# Mutating an antibody Fv against a PqqD family protein from Rothia

Target sequence: MEKQIDPLYLRAEHTAFVYETDLDDSQEGSDKLYLANLLTSELLVLEGSGPVIWDLLDEPKTANTLMTQVAETFEVSVETVEGPVLSFLSSLENQGFVQH

Starting Fv: VH: EVQLQESGPSLVKPSQTLSLTCSVTGDSITNGYWSWIRKFPGNKLEYMGYISDSGSTYYHPSLKSRISITRDTSKNQYYLQLNSVTTEDTATYYCASIARGVWGAGTTVTVSS VL: DIVLTQSPATLSVTPGDSVSLSCRASQSVGRILHWYQQKSHESPRLLIKYTSQRASGIPSRFSGSGSGTDFTLSINSVETEDFGMYFCQQRYKSPNTFGGGTKLEIK

Structure prediction before any mutation:
């Protein structure tokens, strides 16, 4: 038997973000989201599904809860999003934009 | 390019079952979620439910006792059954892939004696 | 269920006017809010996805903004083909709900 603790993931404190469409109303079809860590000056650009996954982290969630919501939002199987969501969480945590 | 087309009767009597077919071209219905939505007189939209890529279903709670969504992957079609209809079920019925933003043309169903 | 409230219910304008349509959510939906247009005798057409991203083929006079609970669809210089119904939809949380709609009509 394995004991498992499902940590809650959340956006790191001192993160600023802005959608590209909010910067320039002539940007047609842009899906870009700019993140900045205001303490470290680290910068990140999210595209594609990343901005949507970021939106779903507006409240703390376990990885499993997040996967379920992402799957419903994009109307695909949980198996399809498992890898991308876990990679998103790991990558953003390593860069200081997500914590648990 | 994904296209959806509804088919079925335009008139159903109260207490009967409304049955509609959605024929899908341009992608397999095993890819993504496939929805039914209806628009009432007065332009109110109601999301009725979906069938997922795995064949699992979701139904709006207000309809759960009366609704069934099924599919036939060999025909690339999915279906709506709505049991025990009343005049309040008179609406235009749409099939849609909501995530793709693609809707069928809609079929108007009148429930009347 | 997340309730989406659209206002005004009807907006009467002259072609060439610029207008804004409001959609308010009963709880935050982040930016996972879409806009549809439905003209008489047509199926709904996706205009704006994820608050501000124009769908393919949608003219630049349509734009969207907002976040959380307050969202706006803007139409710069309304054209005669723009008259019809406009709906917002949230896909943040099941069931995916629609607003009650705004009718854009000629004055």
């Amino acid at each position: 038997m394995e004991k498992q603790i499902d940590p809650l993931y959340l956006r790191a404190e001192h993160t600023a973000f802005v959608y590209e469409t909010d910067l320039d109303d002539s940007q047609e079809g842009s899906d870009k989201l700019y993140l900045a860590n205001l303490l470290t000056s680290e910068l990140l650009v999210l595209e594609g599904s990343g901005p949507v996954i970021w939106d779903l982290l507006d409240e703390p969630k376990t990885a499993n809860t997040l996967m379920t919501q992402v799957a419903e939002t994009f109307e695909v199987s949980v198996e399809t999003v498992e890898g991308p969501v876990l990679s998103f969480l790991s990558s953003l945590e390593n860069q200081g934009f997500v914590q648990h | 390019e994904v296209q959806l087309q509804e088919s079925g009767p335009s008139l159903v009597k109260p207490s009967q079952t409304l049955s509609l077919t959605c024929s899908v071209t341009g992608d397999s219905i095993t890819n993504g979620y496939w929805s039914w939505i209806r628009k009432f007189p007065g332009n109110k939209l109601e999301y009725m439910g979906y069938i997922s890529d795995s064949g699992s279903t979701y139904y709006h709670p207000s309809l759960k006792s009366r609704i069934s969504i099924t599919r036939d992957t060999s025909k690339n079609q999915y279906y709506l059954q709505l049991n025990s209809v009343t005049t309040e079920d008179t609406a235009t019925y749409y099939c849609a892939s909501i995530a793709r933003g693609v809707w069928g043309a809609g079929t108007t169903v009148t429930v009347s004696s | 269920d997340i309730v989406l409230t659209q206002s005004p219910a009807t907006l009467s304008v002259t072609p060439g006017d610029s207008v804004s349509l409001s959609c308010r959510a009963s709880q935050s939906v982040g930016r996972i809010l879409h806009w549809y247009q439905q003209k008489s005798h047509e199926s709904p057409r996706l205009l704006i996805k994820y608050t501000s991203q124009r769908a393919s083929g949608i003219p630049s006079r349509f734009s969207g903004s907002g976040s959380g609970t307050d969202f706006t669809l803007s139409i710069n210089s309304v054209e005669t083909e723009d008259f019809g119904m406009y709906f917002c939809q949230q896909r943040y949380k099941s069931p995916n709900t629609f607003g009650g709609g705004t009718k854009l009509e000629i004055k």

The site on the target is rich in acidic residues. The light chain variable domain (VL) meets the target's helical residues Val52, Asp55, Leu56, Glu72 and Thr73, and reaches out to Tyr19, Thr21, Asp22, Glu28, Asp31 and Asp58. The heavy chain variable domain (VH) meets the target loop carrying Glu75, Val76 and Ser77.

Antibody residues are labelled VH or VL and numbered sequentially along each chain; unlabelled residues belong to the target. Each variant is built on the best design so far, the current lead, and compared with it. However plausible they look, all structures and binding effects here are computed, not measured.

## VL Tyr50Asn

Carrying VL Tyr50Asn, the Fv is probably a weaker binder than the starting design. The tyrosine, in CDR-L2, rests against the target's Val52, which asparagine hardly reaches. A short polar side chain seems a poor cover for this hydrophobic spot, and the tyrosine stays.

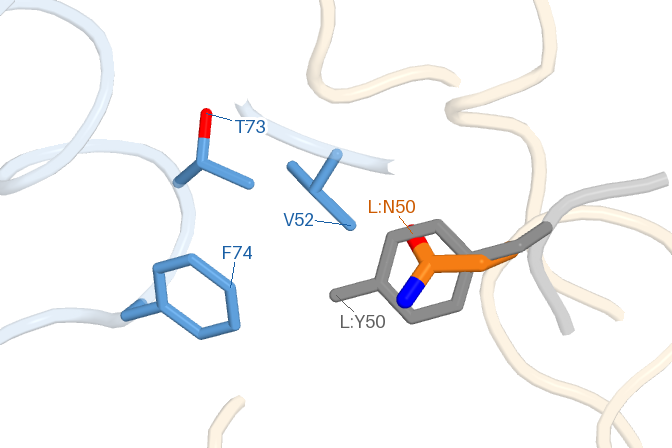
VL Tyr50Asn beside target Val52, Thr73 and Phe74, with the old side chain gray, the new one orange and target residues blue. Dashes in these pictures mark polar contacts in a single prediction; some don't hold up in repeat predictions, and the text doesn't count them.

## VL Gly30Ala

Model output for VL Gly30Ala: improved binding to the target. Glycine at this CDR-L1 position makes no lasting contact, whereas alanine's methyl group sits against Asp55 and Asp58. Next door, VL Arg31 trades a backbone hydrogen bond to Asp55 for packing against it. The methyl may fill a small gap, and alanine may also restrain a loop that glycine leaves flexible. This variant becomes the current lead.

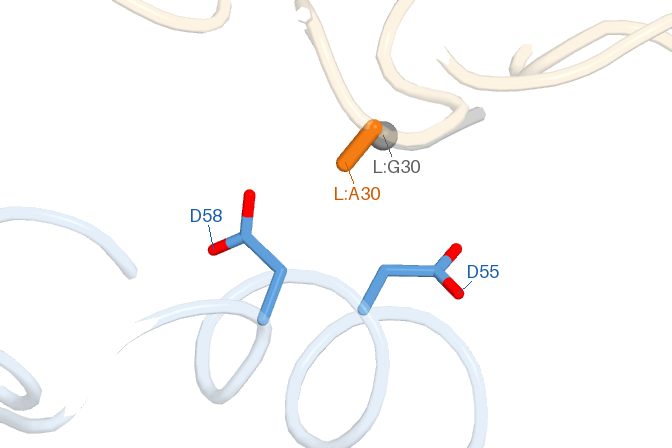
VL Gly30Ala with target Asp55 and Asp58.

## VH Tyr33Met + VL Arg31Gln

Variant VH Tyr33Met + VL Arg31Gln is predicted to be strongly affinity-lowering. In CDR-H1, methionine keeps the tyrosine's packing on Glu75 and Val76. In CDR-L1, glutamine still lies against Tyr19 and Asp55 but cannot form arginine's salt bridge to Asp22. Losing a positive charge beside these aspartates is a plausible cause, although the two mutations cannot be separated here. Neither is kept.

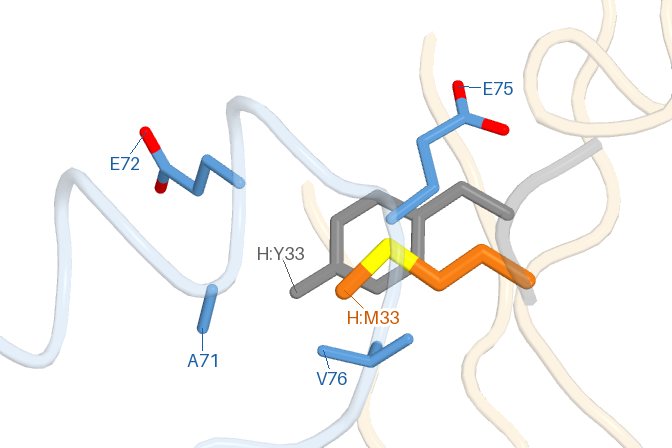
VH Tyr33Met with target Ala71, Glu72, Glu75 and Val76.

## VH Tyr50Gly + VL Arg31Phe

Set VH Tyr50Gly + VL Arg31Phe against the current lead, and the variant is expected to bind far more weakly. No reliable bound structure emerges, so only the old contacts can guide us. VH Tyr50, in CDR-H2, just grazes Glu72, while VL Arg31 packs on Tyr19 and Asp55 and pairs with Asp22. The arginine has more to lose, but removing a whole ring from VH could also matter. Both mutations are dropped.

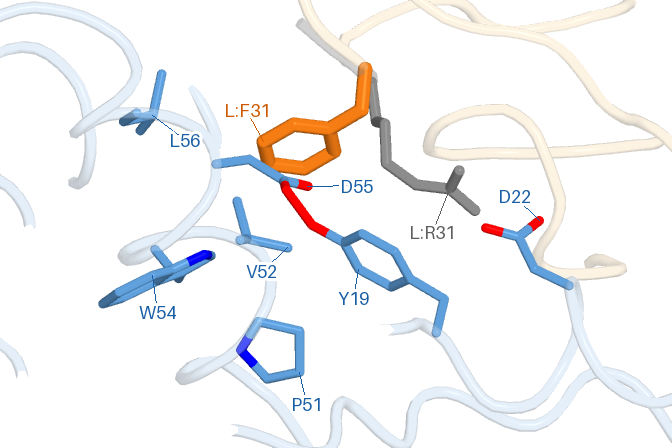
VL Arg31Phe laid onto the earlier design's pose, near target Tyr19, Asp22, Val52 and Asp55.

## VL Asn96Thr

The VL Asn96Thr substitution is about neutral with respect to predicted affinity. Neither side chain at this CDR-L3 position holds a contact with the target, so exchanging one small polar residue for another has little to act on. The current lead stands.

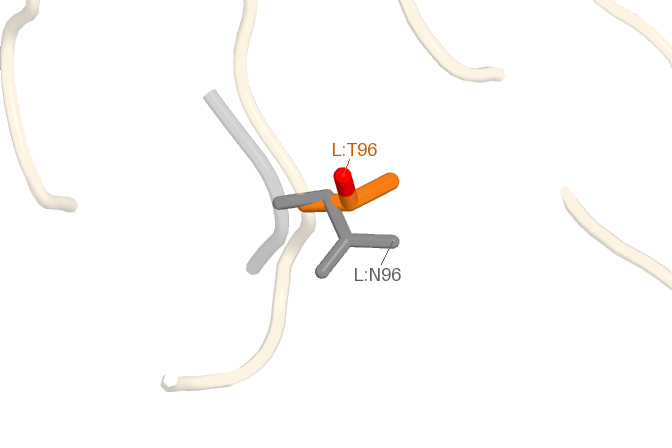
VL Asn96Thr, with no target residue close enough to be drawn.

## VH Asp53Asn + VL Arg31Lys

If VH Asp53Asn + VL Arg31Lys is applied, binding is expected to go down. In CDR-H2, asparagine touches Ser77 but lacks the aspartate's hydrogen bond to its backbone. Lysine preserves the Asp22 salt bridge and the Tyr19 contact, yet no longer packs on Asp55, and VL Ala30 loses touch with Asp58. Charge alone may not replace arginine's broad, flat guanidinium group, though the VH mutation could equally contribute. The pair is set aside.

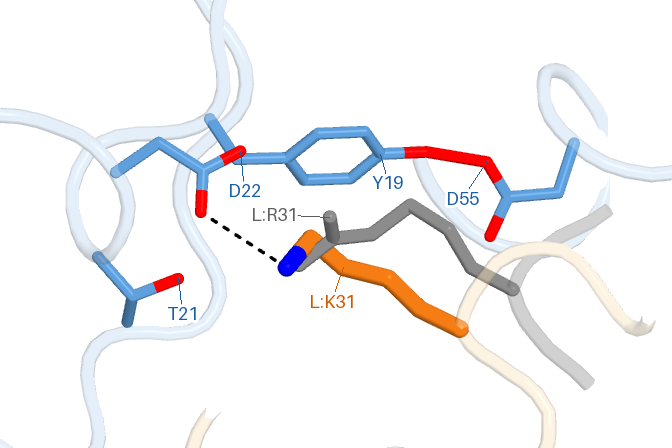
VL Arg31Lys with target Tyr19, Thr21, Asp22 and Asp55.

## VL Arg31Tyr

Carrying VL Arg31Tyr, the Fv is probably a much weaker binder than the current lead. The complex can no longer be modelled with confidence, and this time a single mutation is responsible. Tyrosine offers a flat surface and a hydroxyl, but it is rigid and uncharged, which presumably suits the space between Asp22 and Asp55 poorly. Arginine stays.

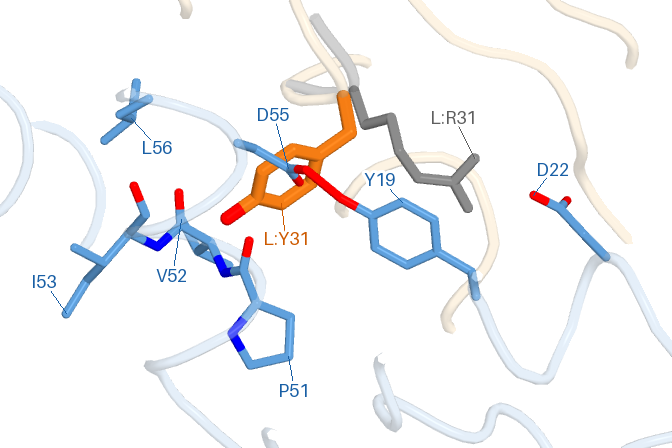
VL Arg31Tyr laid onto the earlier design's pose, near target Tyr19, Asp22, Val52 and Asp55.

## VH Ile98Leu

Model output for VH Ile98Leu: essentially unaltered binding. Both isomers only brush Glu75 from CDR-H3. Elsewhere, VH Tyr33 and VL Tyr50 gain hydrogen bonds to the target backbone, while VL Ser52 and VL Ser94 lose theirs to Thr21 and Glu72. Contacts can evidently shuffle without a net predicted benefit, and the mutation is not adopted.

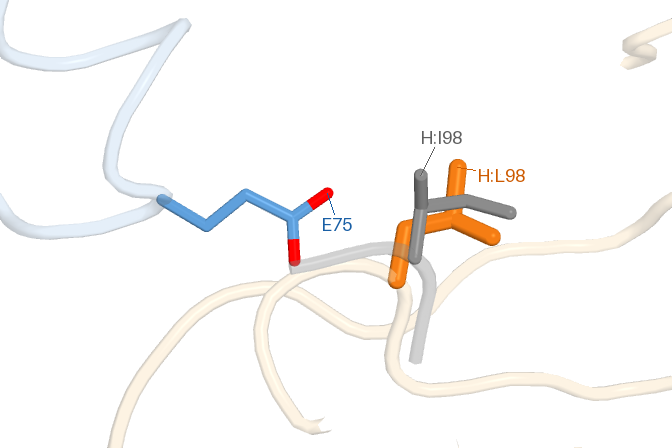
VH Ile98Leu beside target Glu75.

## VL Ala30Val

Variant VL Ala30Val is predicted to be affinity-preserving. Valine lies against Asp55 and Asp58 just as alanine does. There appears to be room for its extra methyl groups, but two aspartates offer them little hydrophobic surface to bury. Alanine is retained.

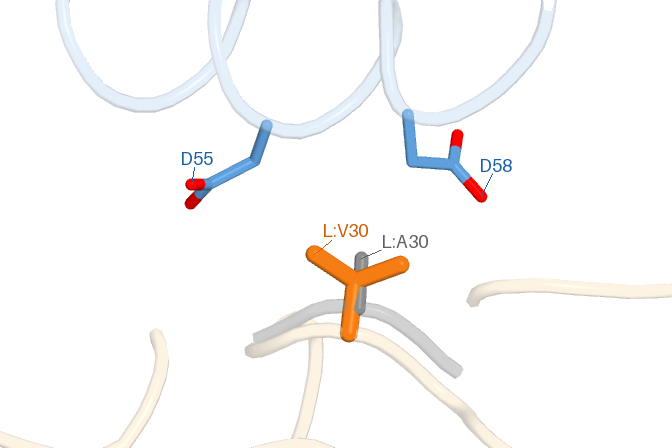
VL Ala30Val with target Asp55 and Asp58.

## VH Ile98Asn + VH Ala99Glu

Compare VH Ile98Asn + VH Ala99Glu with the current lead, and the two are expected to bind about equally. The asparagine gains a hydrogen bond from its backbone to Glu75. The glutamate keeps alanine's backbone bond and packing there and also reaches Phe74. CDR-H3 seems to hold Glu75 mainly through its main chain, which would explain why even an added negative charge is tolerated. The lead is unchanged.

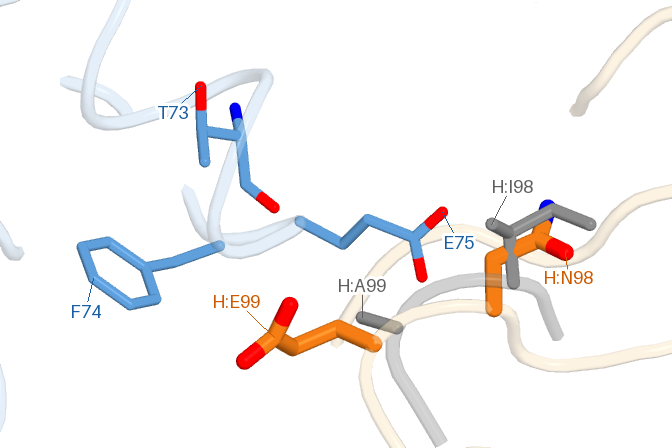
VH Ile98Asn + VH Ala99Glu with target Thr73, Phe74 and Glu75.

## VH Asp53Leu + VL Ala30Asn

The VH Asp53Leu + VL Ala30Asn combination reduces predicted affinity for the target. The asparagine adds hydrogen bonds to Asp58 and the backbone of Asp55, but leucine touches Ser77 without aspartate's hydrogen bond. Farther off, VL Tyr92 loses its packing on Leu56, VL Arg54 its packing on Glu28, and VL Ser94 its bond to Glu72. New hydrogen bonds thus do not guarantee a better design. Either mutation could be at fault, and neither is kept.

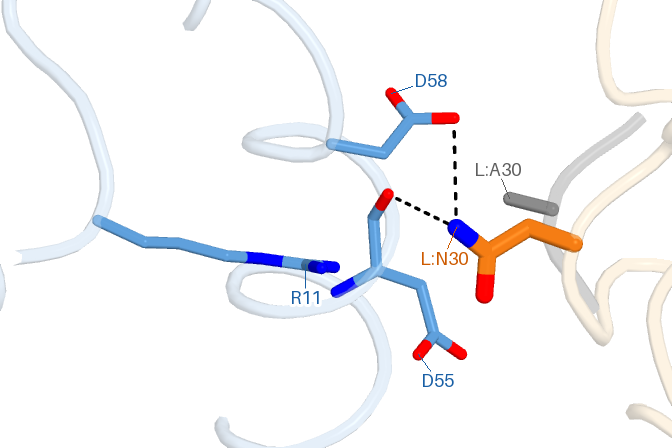
VL Ala30Asn with target Arg11, Asp55 and Asp58.

## VH Asp53Glu + VL Arg91Tyr

If VH Asp53Glu + VL Arg91Tyr is applied, binding is expected to go up. In CDR-L3, arginine forms a salt bridge with Glu75 and hydrogen bonds to the backbone of Glu72 and Thr73. Tyrosine instead lies against Glu72 and Glu75 and hydrogen bonds to the latter. The new VH glutamate packs on Ser77, losing the backbone hydrogen bond and approaching the like-charged Glu79. Elsewhere, VL Tyr50 reaches Phe74, the VH Ile98 backbone bonds to Glu75, and VL Arg54 bonds to the Glu28 backbone.

The ring may seat the interface more snugly, but neither mutation is tested alone, so the credit belongs to the pair. Both enter the current lead.

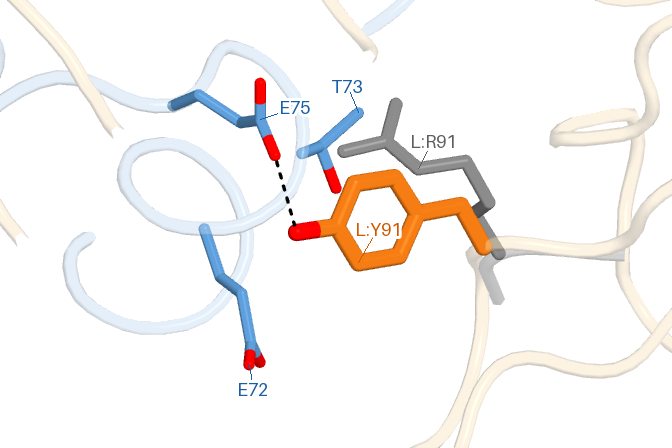
VL Arg91Tyr with target Glu72, Thr73 and Glu75.

## VL Ser28Thr + VL Tyr50Trp

Carrying VL Ser28Thr + VL Tyr50Trp, the Fv is probably a weaker binder than the current lead. Threonine, like serine, stays at the fringe of the site near Asp58. Tryptophan covers the same Val52, Thr73 and Phe74 patch as tyrosine, and VH Glu53 even gains a bond to the Ser77 backbone. These contacts do not explain the decline, though the larger ring might fit less comfortably. The variant is discarded.

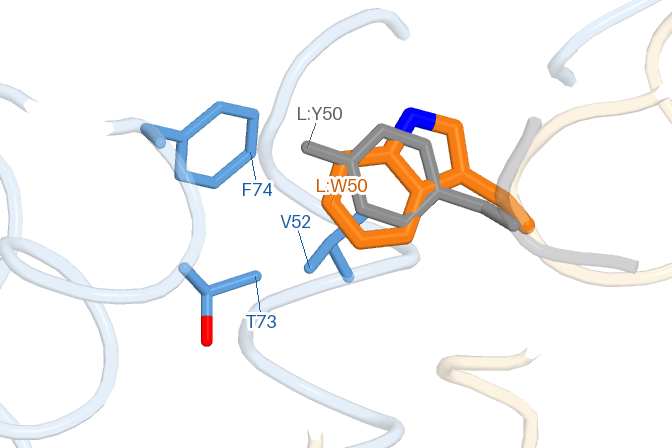
VL Tyr50Trp with target Val52, Thr73 and Phe74.

## VH Tyr33Phe + VL Gln53Lys

Model output for VH Tyr33Phe + VL Gln53Lys: impaired binding to the target. Phenylalanine still packs on Glu75 and Val76, but loses tyrosine's hydrogen bond to the Val76 backbone and its contact with Glu72. VL Tyr91 also comes off Glu72. In CDR-L2, lysine adds a salt bridge to Asp31, while neighboring VL Arg54 loses its bond to Glu28 and its contact with Gly29. The losses apparently outweigh both the salt bridge and new hydrogen bonds from VH Glu53 to Ser77. The missing hydroxyl is a suspect, unproven in this double mutant, and the lead stands.

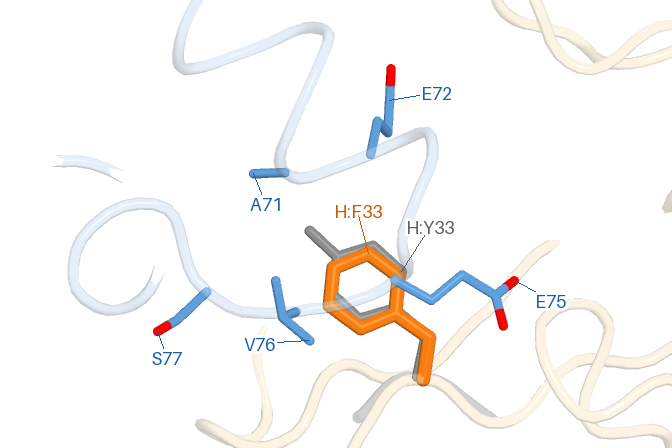
VH Tyr33Phe with target Glu72, Glu75, Val76 and Ser77.

## VL Ala30Ser

Variant VL Ala30Ser is computed to be affinity-preserving. Serine keeps the contact with Asp58 and adds a hydrogen bond to the Asp55 backbone, which may merely repay the cost of stripping water from its hydroxyl. Together with the valine result, this suggests that a small side chain is enough here, polar or not. Alanine remains.

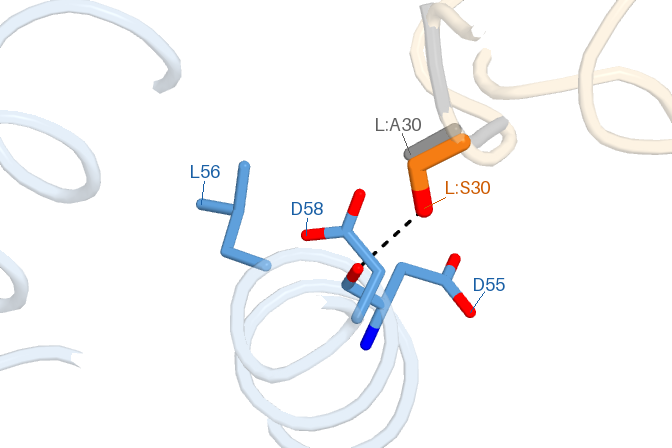
VL Ala30Ser with target Asp55, Leu56 and Asp58.

## VH Ile98Met + VL Ser52Leu

Against the current lead, the VH Ile98Met + VL Ser52Leu variant is expected to bind more weakly. Methionine reproduces isoleucine's contacts with Glu75. Leucine, in CDR-L2, gives up serine's hydrogen bond and packing with Thr21 and leans on Tyr19 instead. VL Arg54 lets go of Glu28, although VL Arg31 regains its salt bridge to Asp22. Since VH position 98 tolerates other replacements, losing the serine is the likelier cause, but it is not isolated. Neither mutation is carried forward.

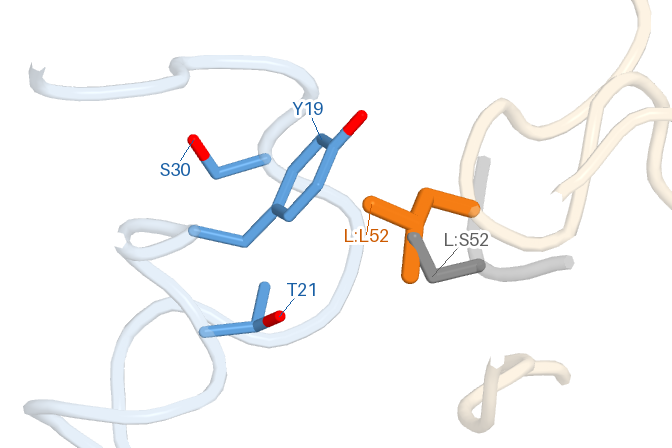
VL Ser52Leu with target Tyr19, Thr21 and Ser30.

## VL Tyr92His

The VL Tyr92His substitution lowers predicted affinity for the target. This CDR-L3 tyrosine packs on Leu56 and Asp58, hydrogen bonds to Asp58, and bonds through its backbone to Gln69. Histidine makes only glancing contact with Leu56 and Asp58 and keeps neither bond. The smaller ring seems unable to cover the leucine and reach the aspartate at once, so tyrosine stays.

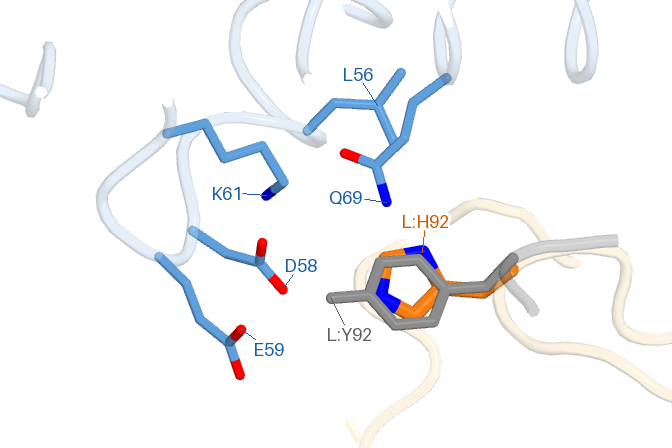
VL Tyr92His with target Leu56, Asp58, Glu59, Lys61 and Gln69.

## VL Arg31Val

If VL Arg31Val is applied, binding is expected to fall sharply. In the current lead, arginine lies against Tyr19 and Asp55 and forms its salt bridge with Asp55. With valine, which has neither the reach nor the charge, no dependable complex is predicted. A small neutral residue fares as poorly as the large tyrosine, suggesting that the problem is the loss of arginine more than crowding. The mutation is rejected.

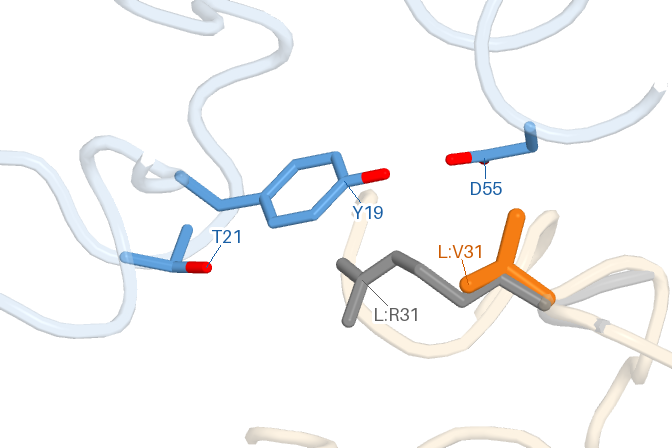
VL Arg31Val laid onto the earlier design's pose, near target Tyr19, Thr21 and Asp55.

## The resulting Fv

The best design carries VH Asp53Glu + VL Gly30Ala + VL Arg91Tyr. It is predicted to bind far better than the starting Fv, with a confidently modelled interface.

Final Fv: VH: EVQLQESGPSLVKPSQTLSLTCSVTGDSITNGYWSWIRKFPGNKLEYMGYISESGSTYYHPSLKSRISITRDTSKNQYYLQLNSVTTEDTATYYCASIARGVWGAGTTVTVSS VL: DIVLTQSPATLSVTPGDSVSLSCRASQSVARILHWYQQKSHESPRLLIKYTSQRASGIPSRFSGSGSGTDFTLSINSVETEDFGMYFCQQYYKSPNTFGGGTKLEIK

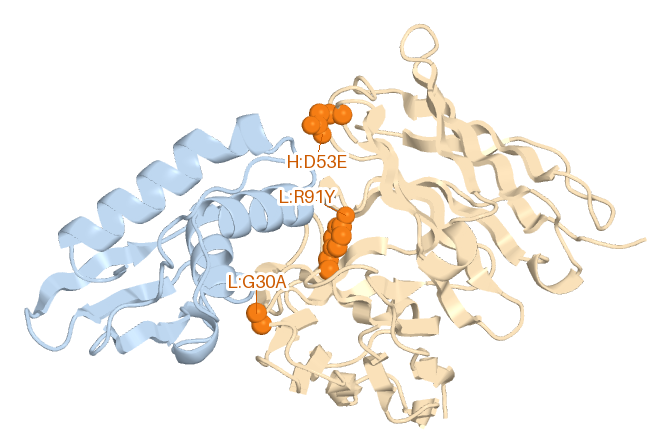
The whole final complex, with the target pale blue, the Fv pale orange and side chains that differ from the start shown as orange spheres.

## What this target wants from a binder

The predictions most clearly favor arginine at VL 31, lying along Tyr19 and pairing with Asp22 or Asp55. Every variant with a neutral residue there does far worse, and the one with lysine also falls short. Beside it, VL 30 favors a small side chain over glycine, with alanine, valine and serine performing alike.

Tyrosines carry much of the remaining modelled interface: VL Tyr50 on Val52, Thr73 and Phe74, VL Tyr92 across Leu56 and Asp58, and VH Tyr33 along the Glu75 and Val76 loop. VL Tyr91 against Glu72 and Glu75 is favored together with VH Glu53 at Ser77. Less directly, paired mutations argue for keeping VH 53 acidic and VL Ser52 small and polar beside Thr21. VL 96 and the side chains at VH 98 and 99 offer some freedom but no predicted gain.

The predictions advise against removing VL Arg31, shrinking the tyrosines at VL 50 and 92, or assuming that an acidic target rewards every positive charge. They favor one well-placed arginine supported by rings that pack closely and, where they can, hydrogen bond too.